# Reading a minibinder's interface with a ryncolin-1-like protein

Let's begin with a tryptophan. It sits in a loop of our target, ryncolin-1-like isoform X1 from Styela clava, offering a broad aromatic face beside another loop rich in acidic residues.

Here is the target: MMWTGNTKSFFLVNFIILQYFACESQASISLGTCHLSCNEDEAQLPSCEEGPPGPPGERGPEGPRGMMGPEGPPSTCCEDLVERHEQLEHQVQELNEWTFPRDCAAVKSHVISSGTYVIHPFKESKQGVQVYCDQETDGGGWIVIQRRLDGSEDFYRDWNDYVTGFGYTEREFWLGLETMHKISTNGLHEIRFDFITRDNEKLFAKYGQFQIAGAEDNYRITITGYSGNAGDSMEYHNNNQFSTMDQENDLDPGKNCAEEYKGGWWYNWCHHANLNGLYADITSTKGLSWYKWKNTYTPFAKFVEIKIRKSAVPDL

And here is our 67-residue starting minibinder: MFEFDLELLDASGGKMTLQDVEDFLDDLKHYFEENFNLTSEERNEFFEYFKETYKKMKEEIERRKKQ

This is the structural model for those sequences.
């Protein structure tokens, strides 16, 4: 059954609520069989159809770059100067990329060890951002946005702290939603979740499409294209706004999910993933949960690392 | 579109609590998750409507307690 937008949801929910309460005085009710458990002459399920299809992704790989324009015809002094100017522009651009790398992939072209580096992901600013680059996992070039390993950093933080970032890139930290937003909107990005279990198993989840919106939409996440062996726990969080204890944007009608689960996250009603939760809680849903691994909320990880990079455009 | 009519709560005896509303909405959540193949956008639209419905029911229940 297909449903369109707010009209279907509004219609169906109000119809079921009316049948639920109308049926209580005469018969038991099952939400799936309200029409059959009530007065037969009154019960009809109106159809509120009109599912607008999501458009298919319109993205072919966009055009290959003509990184160098076609060589101009020879024969004039002005064309020689244009070619020299273009060569100098390329040389300056390469020097700038070496001196002001925009991401960890650019750092990797000169330095292959993982560690803390300064990147310059913002086009209009020379101000750098200190990040941890993972140059080893899955071909490297990853900007680490979060790490959990010992519980040394308090992740039960307010909205401002999650927007600006906190912790230390050498230990536990959160990069900051505003920085993540600006990076993720500059080209298509992928995101990877790495786990080490208490039994030293290595798990991962990887998503080929990752972006978060800006502050005007409360850093809403778009995350699709799952692969990996940990299971897809982020599907439940897709298209949700970020929430903290002092800014509730979740979809739970009666609870503040961030307050209940002790972290900032893209909470729904409430979570399948709680990687900013309580590190020391190894028994409850307030710990570092990833539900789709074994379909349990029981925390299992002693190490979590979340990282992003530009998606590899298929060169093939 | 249709507005939720809270006056139907009185047909159940006039003492609907916020817990009763939460339990009903949780049942409805599970019903839709089990019986419809919803995209994440469709699921979230339902959940946003449920959250707004809860807010309206809470306001009405509190208003009735003052009577």
């Amino acid at each position: 059954m297909m449903w369109t937008g707010n009209t279907k949801s509004f219609f169906l929910v109000n119809f079921i609520i009316l049948q639920y309460f109308a049926c209580e005085s005469q018969a038991s009710i099952s939400l799936g069989t309200c029409h059959l458990s009530c007065n037969e002459d009154e019960a009809q399920l109106p159809s509120c159809e009109e599912g607008p299809p999501g458009p298919p992704g319109e993205r072919g790989p966009e055009g290959p770059r003509g990184m160098m324009g076609p060589e101009g015809p020879p024969s004039t002094c002005c064309e020689d100067l244009v070619e020299r100017h273009e060569q100098l522009e390329h040389q300056v651009q390469e020097l700038n990329e070496w001196t002001f790398p925009r991401d960890c992939a650019a750092v990797k072209s000169h330095v292959i060890s993982s560690g803390t580096y300064v990147i310059h992901p913002f086009k209009e600013s020379k101000q750098g951002v200190q990040v941890y680059c993972d140059q080893e996992t899955d071909g490297g070039g990853w900007i680490v946005i979060q790490r959990r390993l010992d519980g040394s950093e308090d992740f039960y933080r307010d909205w401002n702290d999650y927007v600006t970032g906190f912790g230390y890139t050498e230990r536990e930290f959160w990069l900051g939603l505003e920085t993540m937003h600006k990076i993720s909107t500059n080209g298509l990005h992928e995101i990877r979740f790495d786990f080490i279990t208490r039994d030293n198993e290595k798990l991962f989840a990887k998503y080929g499409q990752f972006q978060i919106a800006g502050a005007e939409d409360n850093y809403r996440i778009t995350i699709t294209g799952y692969s990996g062996n940990a299971g897809d726990s982020m599907e439940y969080h897709n298209n949700n706004q970020f929430s903290t204890m002092d800014q509730e944007n979740d979809l739970d009608p009666g609870k503040n999910c961030a307050e209940e689960y002790k972290g900032g996250w893209w909470y729904n009603w409430c979570h399948h993933a709680n990687l900013n939760g309580l590190y020391a809680d190894i028994t409850s849903t307030k710990g570092l949960s990833w539900y789709k691994w074994k379909n349990t909320y029981t925390p299992f990880a002693k190490f979590v690392e979340i990282k992003i990079r530009k998606s590899a455009v298929p060169d093939l | 579109m249709f507005e939720f009519d809270l006056e139907l709560l009185d047909a159940s005896g006039g003492k609907m609590t916020l817990q009763d509303v939460e339990d009903f909405l949780d049942d409805l959540k599970h019903y839709f998750e089990e019986n419809f193949n919803l995209t994440s956008e469709e699921r979230n639209e339902f959940f946003e409507y449920f959250k707004e419905t809860y807010k309206k029911m809470k306001e009405e229940i509190e208003r009735r307690k003052k009577q």

That tryptophan is target W269, and binder K29, F47 and F50 gather around it. Nearby, binder K51 pairs with target E248 and D250, and binder R43 with target E235. Every substitution we follow is on the binder, and each candidate is built from the current lead and compared with it. Our verdicts on binding come from assessing predicted structures, so structures and outcomes alike are computed rather than measured.

## L8->F/E33->S/F36->L

Our first candidate is predicted to diminish binding sharply. Beforehand, E33 in helix 2 only brushes target Y236, while L8 in helix 1 and F36 in a loop have no regular partner. Afterward, the binder cannot be placed reliably. Those sparse contacts don't explain the loss.

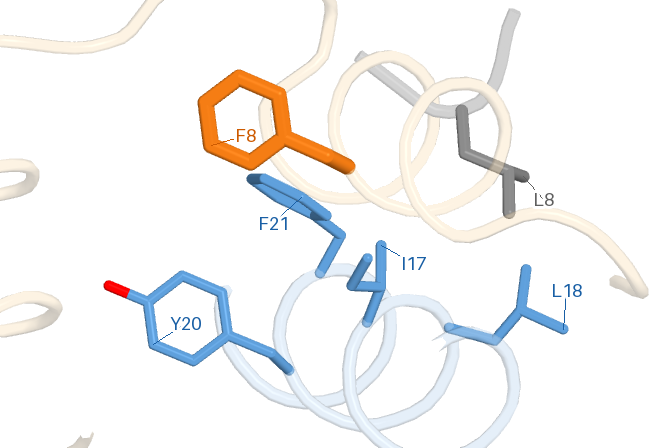
L8->F overlaid on the earlier pose, with the old side chain gray, the new one orange, and target I17, L18, Y20 and F21 blue. Throughout, dashed lines are the polar contacts of just the one model drawn; the discussion ignores those that don't recur across predictions.

## F46->T/K51->N

These helix 3 substitutions also greatly diminish predicted binding. F46 has no consistent contact here, but K51 forms its salt bridges, hydrogen-bonds to the target's D250 backbone and lies along L251 and P253. No trustworthy pose remains. Short, neutral asparagine probably cannot do lysine's job, though F46->T may share the blame.

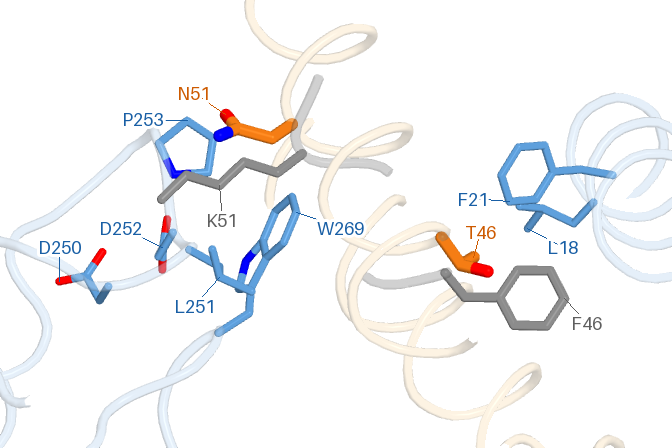
K51->N and F46->T, shown with target L18, F21, D250 through P253, and W269.

## D5->L/F50->L

This pair is predicted to boost binding and becomes the current lead. In helix 1, L5 grazes target L12, where aspartate had no lasting contact. In helix 3, L50 keeps a hydrophobic side chain against W269. As the binder shifts, K51 gains contact with target D252, and K29 loses its hydrogen bond to the W269 backbone. This comparison alone cannot apportion the credit.

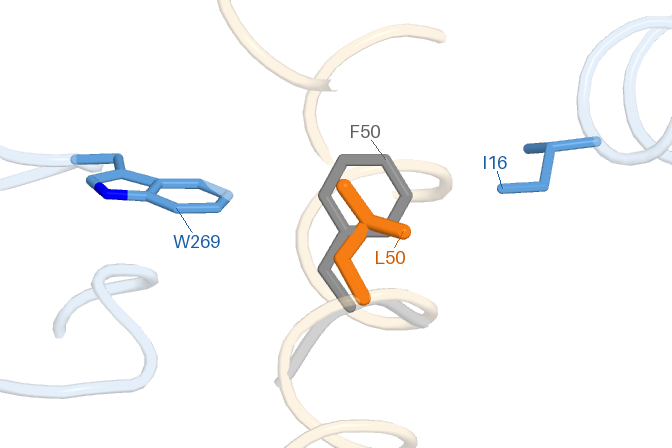
F50->L beside target I16 and W269, with the old binder overlaid on the new pose.

## D20->A/F24->R/K51->N

Modelled binding diminishes steeply with this trio. In helix 2, D20 has no regular partner, while F24 rests against target L12. The candidate has no dependable pose. Plausibly, charged arginine suits that hydrophobic contact poorly, while asparagine again forfeits K51's attraction to the acidic loop.

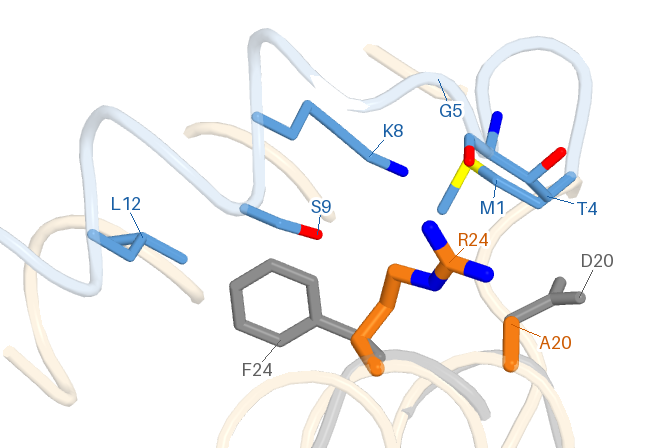
F24->R and D20->A overlaid on the earlier pose, with target K8, S9 and L12.

## F46->L

On its own, this substitution is predicted to diminish binding severely. In the current lead, F46 leans from helix 3 onto target Y20; with leucine, the binder's placement becomes uncertain. We can infer that this particular arrangement depends on the larger, aromatic side chain.

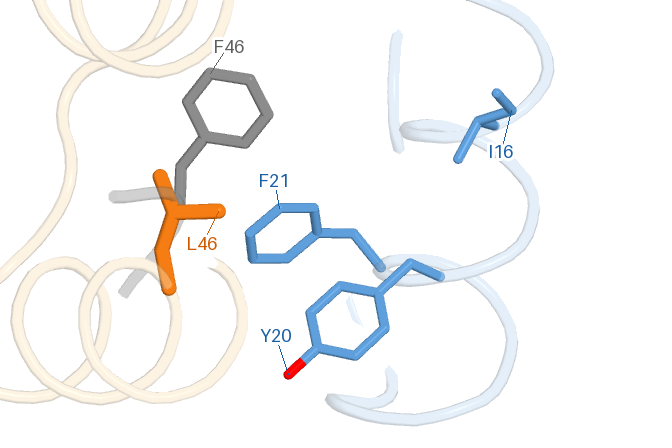
F46->L with target I16, Y20 and F21.

## L50->F

Restoring phenylalanine greatly diminishes computed binding. Either side chain meets target W269, and the pose moves, so the contacts offer no clear reason. But because L5 stays, we learn that leucine at 50 matters in this background.

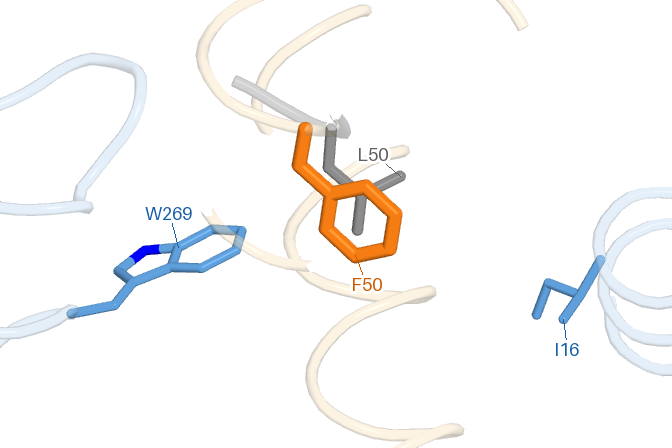
L50->F beside target I16 and W269.

## E22->Q/F46->L

Here, predicted binding is heavily diminished. E22, in helix 2, touches target G254 and sits near the similarly negative D252. Glutamine might ease that repulsion, but no reliable pose emerges. Since F46->L, which removes the ring against target Y20, was damaging alone, we cannot judge E22->Q.

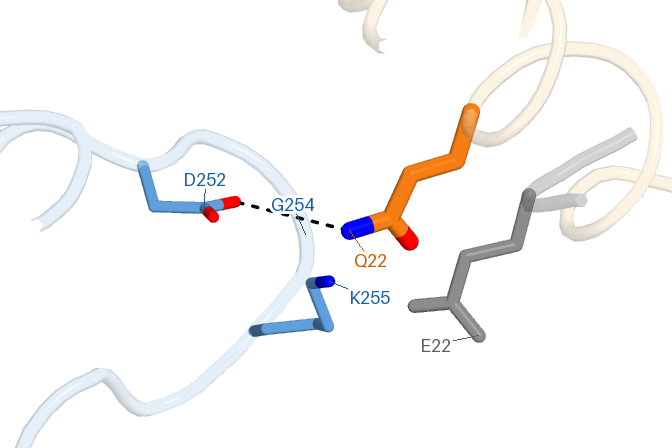
E22->Q near target D252, G254 and K255.

## E3->I/E45->I/K51->R

This candidate is expected to diminish binding. Position 3 in helix 1 and position 45 in helix 3 have no stable contacts before or after. R51 lies against target L251, P253 and W269 but lacks lysine's salt bridges. The shifted binder gains other bonds, including a salt bridge from its D26 to target K255, while R43 and N44 lose hydrogen bonds to the target backbone. Positive charge at 51 seems insufficient without the matching geometry.

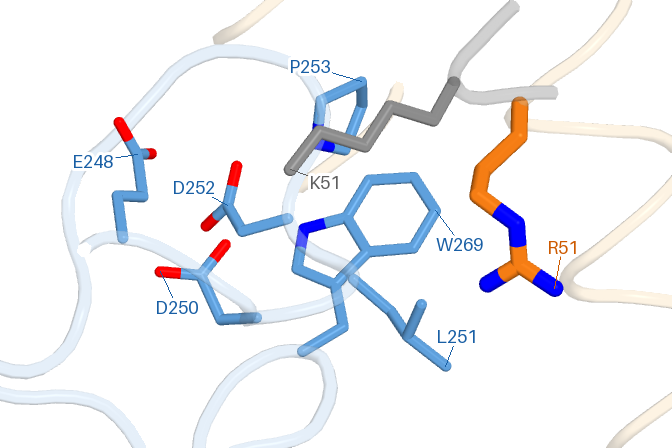
K51->R among target E248, D250 through P253, and W269.

## F46->L/E48->K/L50->F

Together, these helix 3 substitutions boost predicted binding, and all carry into the current lead. L46 gives up target Y20, K48 only skims L251 where glutamate sat snugly, and F50 stays on W269. The binder repositions, and its S40 hydrogen-bonds to target N239.

Remember that F46->L and L50->F were each very costly alone. Lysine at 48 may suit the acidic neighborhood better than glutamate, or the exchanged side chains at 46 and 50 may compensate for each other. No candidate separates those explanations.

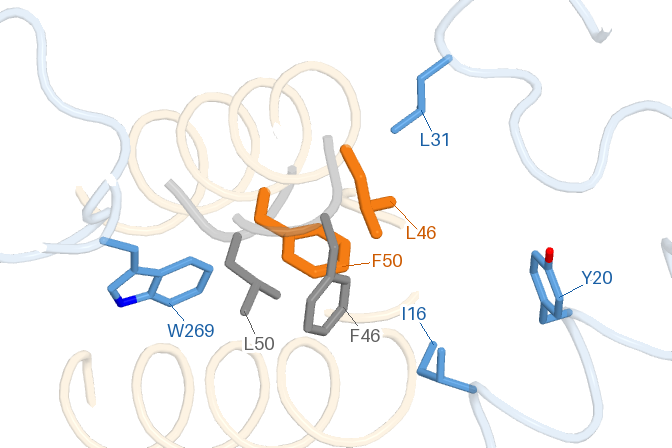
F46->L and L50->F with target I16, Y20, L31 and W269.

## N44->Y

Tyrosine at 44 is predicted to boost binding, so it joins the current lead. From helix 3, asparagine touched target L251 and hydrogen-bonded to N268 and the N238 backbone. Tyrosine instead spreads across target R220, N240 and L251. Its broad ring apparently outweighs those bonds, even though the accompanying shift also separates binder S40 from target N239, and binder F24 from target I16.

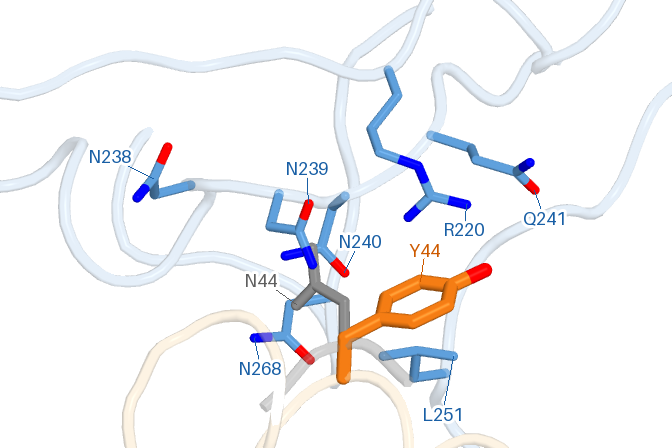
N44->Y amid target R220, N238 through Q241, L251 and N268.

## L28->W/K48->L/F50->I

The prediction for this combination is greatly diminished binding. In the current lead, L28 in helix 2 grazes target L18, K48 grazes L251, and F50 meets W269. The candidate finds no convincing placement. Crowding by tryptophan, loss of positive charge or isoleucine's branched shape could each contribute.

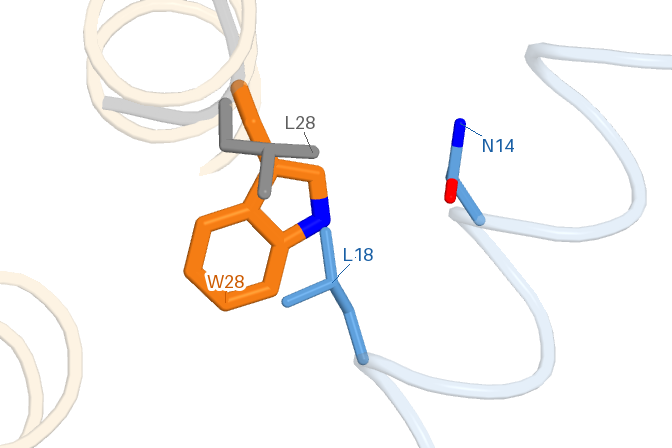
L28->W overlaid on the earlier pose, near target N14 and L18.

## L28->V/E45->L/K51->Y

These substitutions are predicted to diminish binding by a wide margin. V28 loses its faint contact with target L18, and L45 picks up one with Y20. Y51 still lies along target L251 through P253, but lysine's salt bridges and backbone hydrogen bonds disappear. Although contacts also rearrange elsewhere, this suggests that covering the loop cannot replace pairing with it.

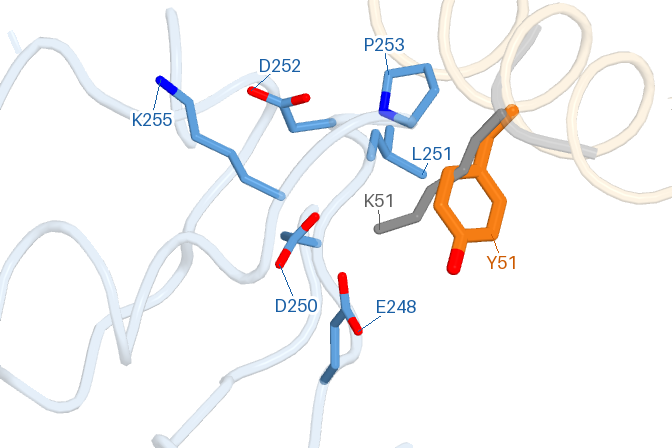
K51->Y with target E248, D250 through P253, and K255.

## F4->Y/A11->E/F47->I

Computed binding diminishes drastically here. In helix 1, F4 nestles against target V13 and I17, while A11 has no regular partner. In helix 3, F47 spans target L251, N268 and W269. Without a reliable new pose, we can only suspect that tyrosine's hydroxyl disturbs a hydrophobic patch, or that isoleucine underfills the space at 47.

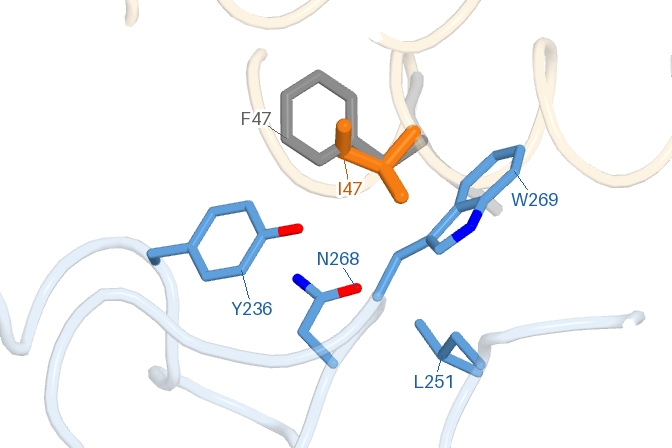
F47->I among target Y236, L251, N268 and W269.

## L25->Q/R43->M

With this pair, predicted binding diminishes. L25 in helix 2 sat against target P253; polar glutamine only brushes P253 and W269. In helix 3, methionine preserves arginine's contact with target Y236 but loses the salt bridge and backbone hydrogen bond to E235. Either loss could account for the decline.

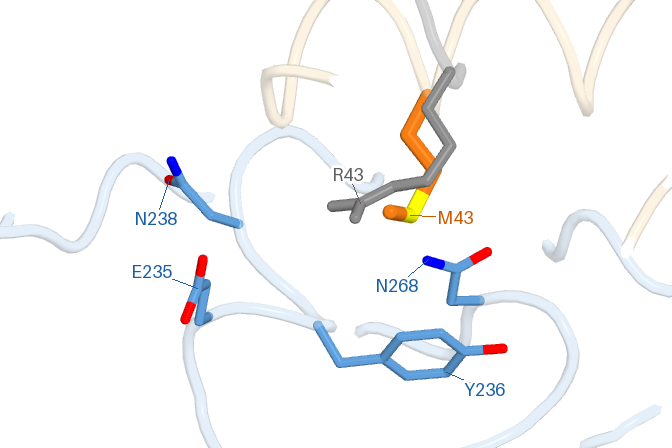
R43->M beside target E235, Y236, N238 and N268.

## L28->V/F50->E

Binding is predicted to diminish strongly. V28 again lets go of target L18. E50 still reaches W269, but glutamate is probably a poor partner for an aromatic face near an acidic loop. As the binder moves, R43 loses its hydrogen bond to the target's E235 backbone, and K51 slips off P253.

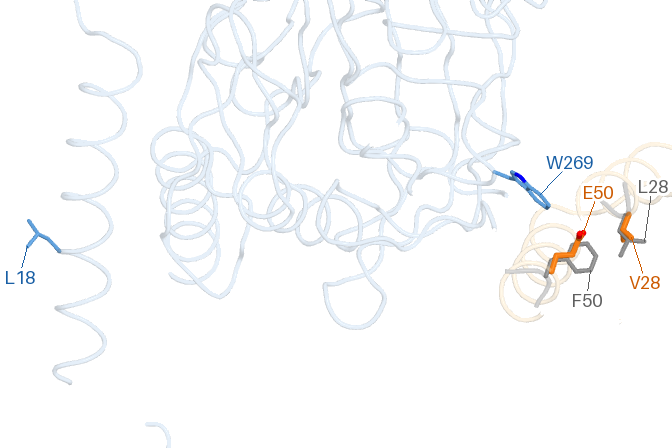
F50->E and L28->V with target W269 and L18.

## K51->E

Reversing this one charge is predicted to diminish binding dramatically. Lysine paired with target E248 and D250 and hydrogen-bonded to the backbones of D250 and D252. With glutamate, no credible pose survives. Lost bonds and charge repulsion are the likely causes, consistent with the decline of every candidate that replaces K51.

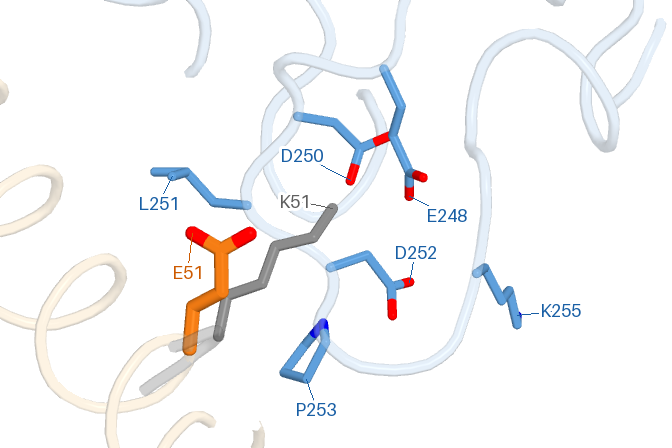
K51->E with target E248, D250 through P253, and K255.

## What this target wants from a binder

The best design in the series carries D5->L/N44->Y/F46->L/E48->K, with position 50 back at phenylalanine. Together, these substitutions are predicted to boost binding greatly over the start, and the interface is modelled with confidence.

Its sequence is: MFEFLLELLDASGGKMTLQDVEDFLDDLKHYFEENFNLTSEERYELFKYFKETYKKMKEEIERRKKQ

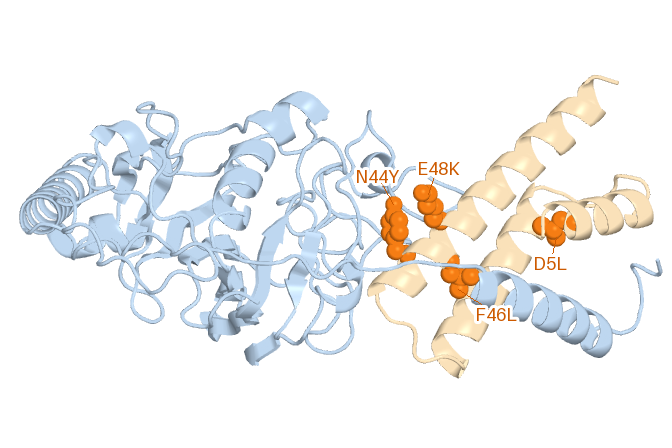
The whole final complex, with the target pale blue, the binder pale orange, and side chains that differ from the start as orange spheres.

So what do the predictions favor? On binder helix 3, they favor lysine at 51, reaching target E248 and D250, and tyrosine over asparagine at 44, covering R220, N240 and L251. They also appear to favor arginine at 43 for target E235 and phenylalanine at 47 between L251, N268 and W269, though those positions change only alongside others. Position 50 seems to need a hydrophobic partner for W269, with the choice of leucine or phenylalanine depending on its neighbors.

Around that center, the final model uses hydrophobic and aromatic support. Binder L25 and Y54 rest on target P253, while binder F4, L8, F24, Y31, F32 and Y49 meet the target's helical stretch from F10 to F21.

The predictions discourage replacing K51, especially with an acid, and more tentatively, putting polar or charged side chains at 24, 25 or 50. They also argue against judging positions 46, 48 and 50 separately, because a substitution that is costly alone can belong to a favored combination.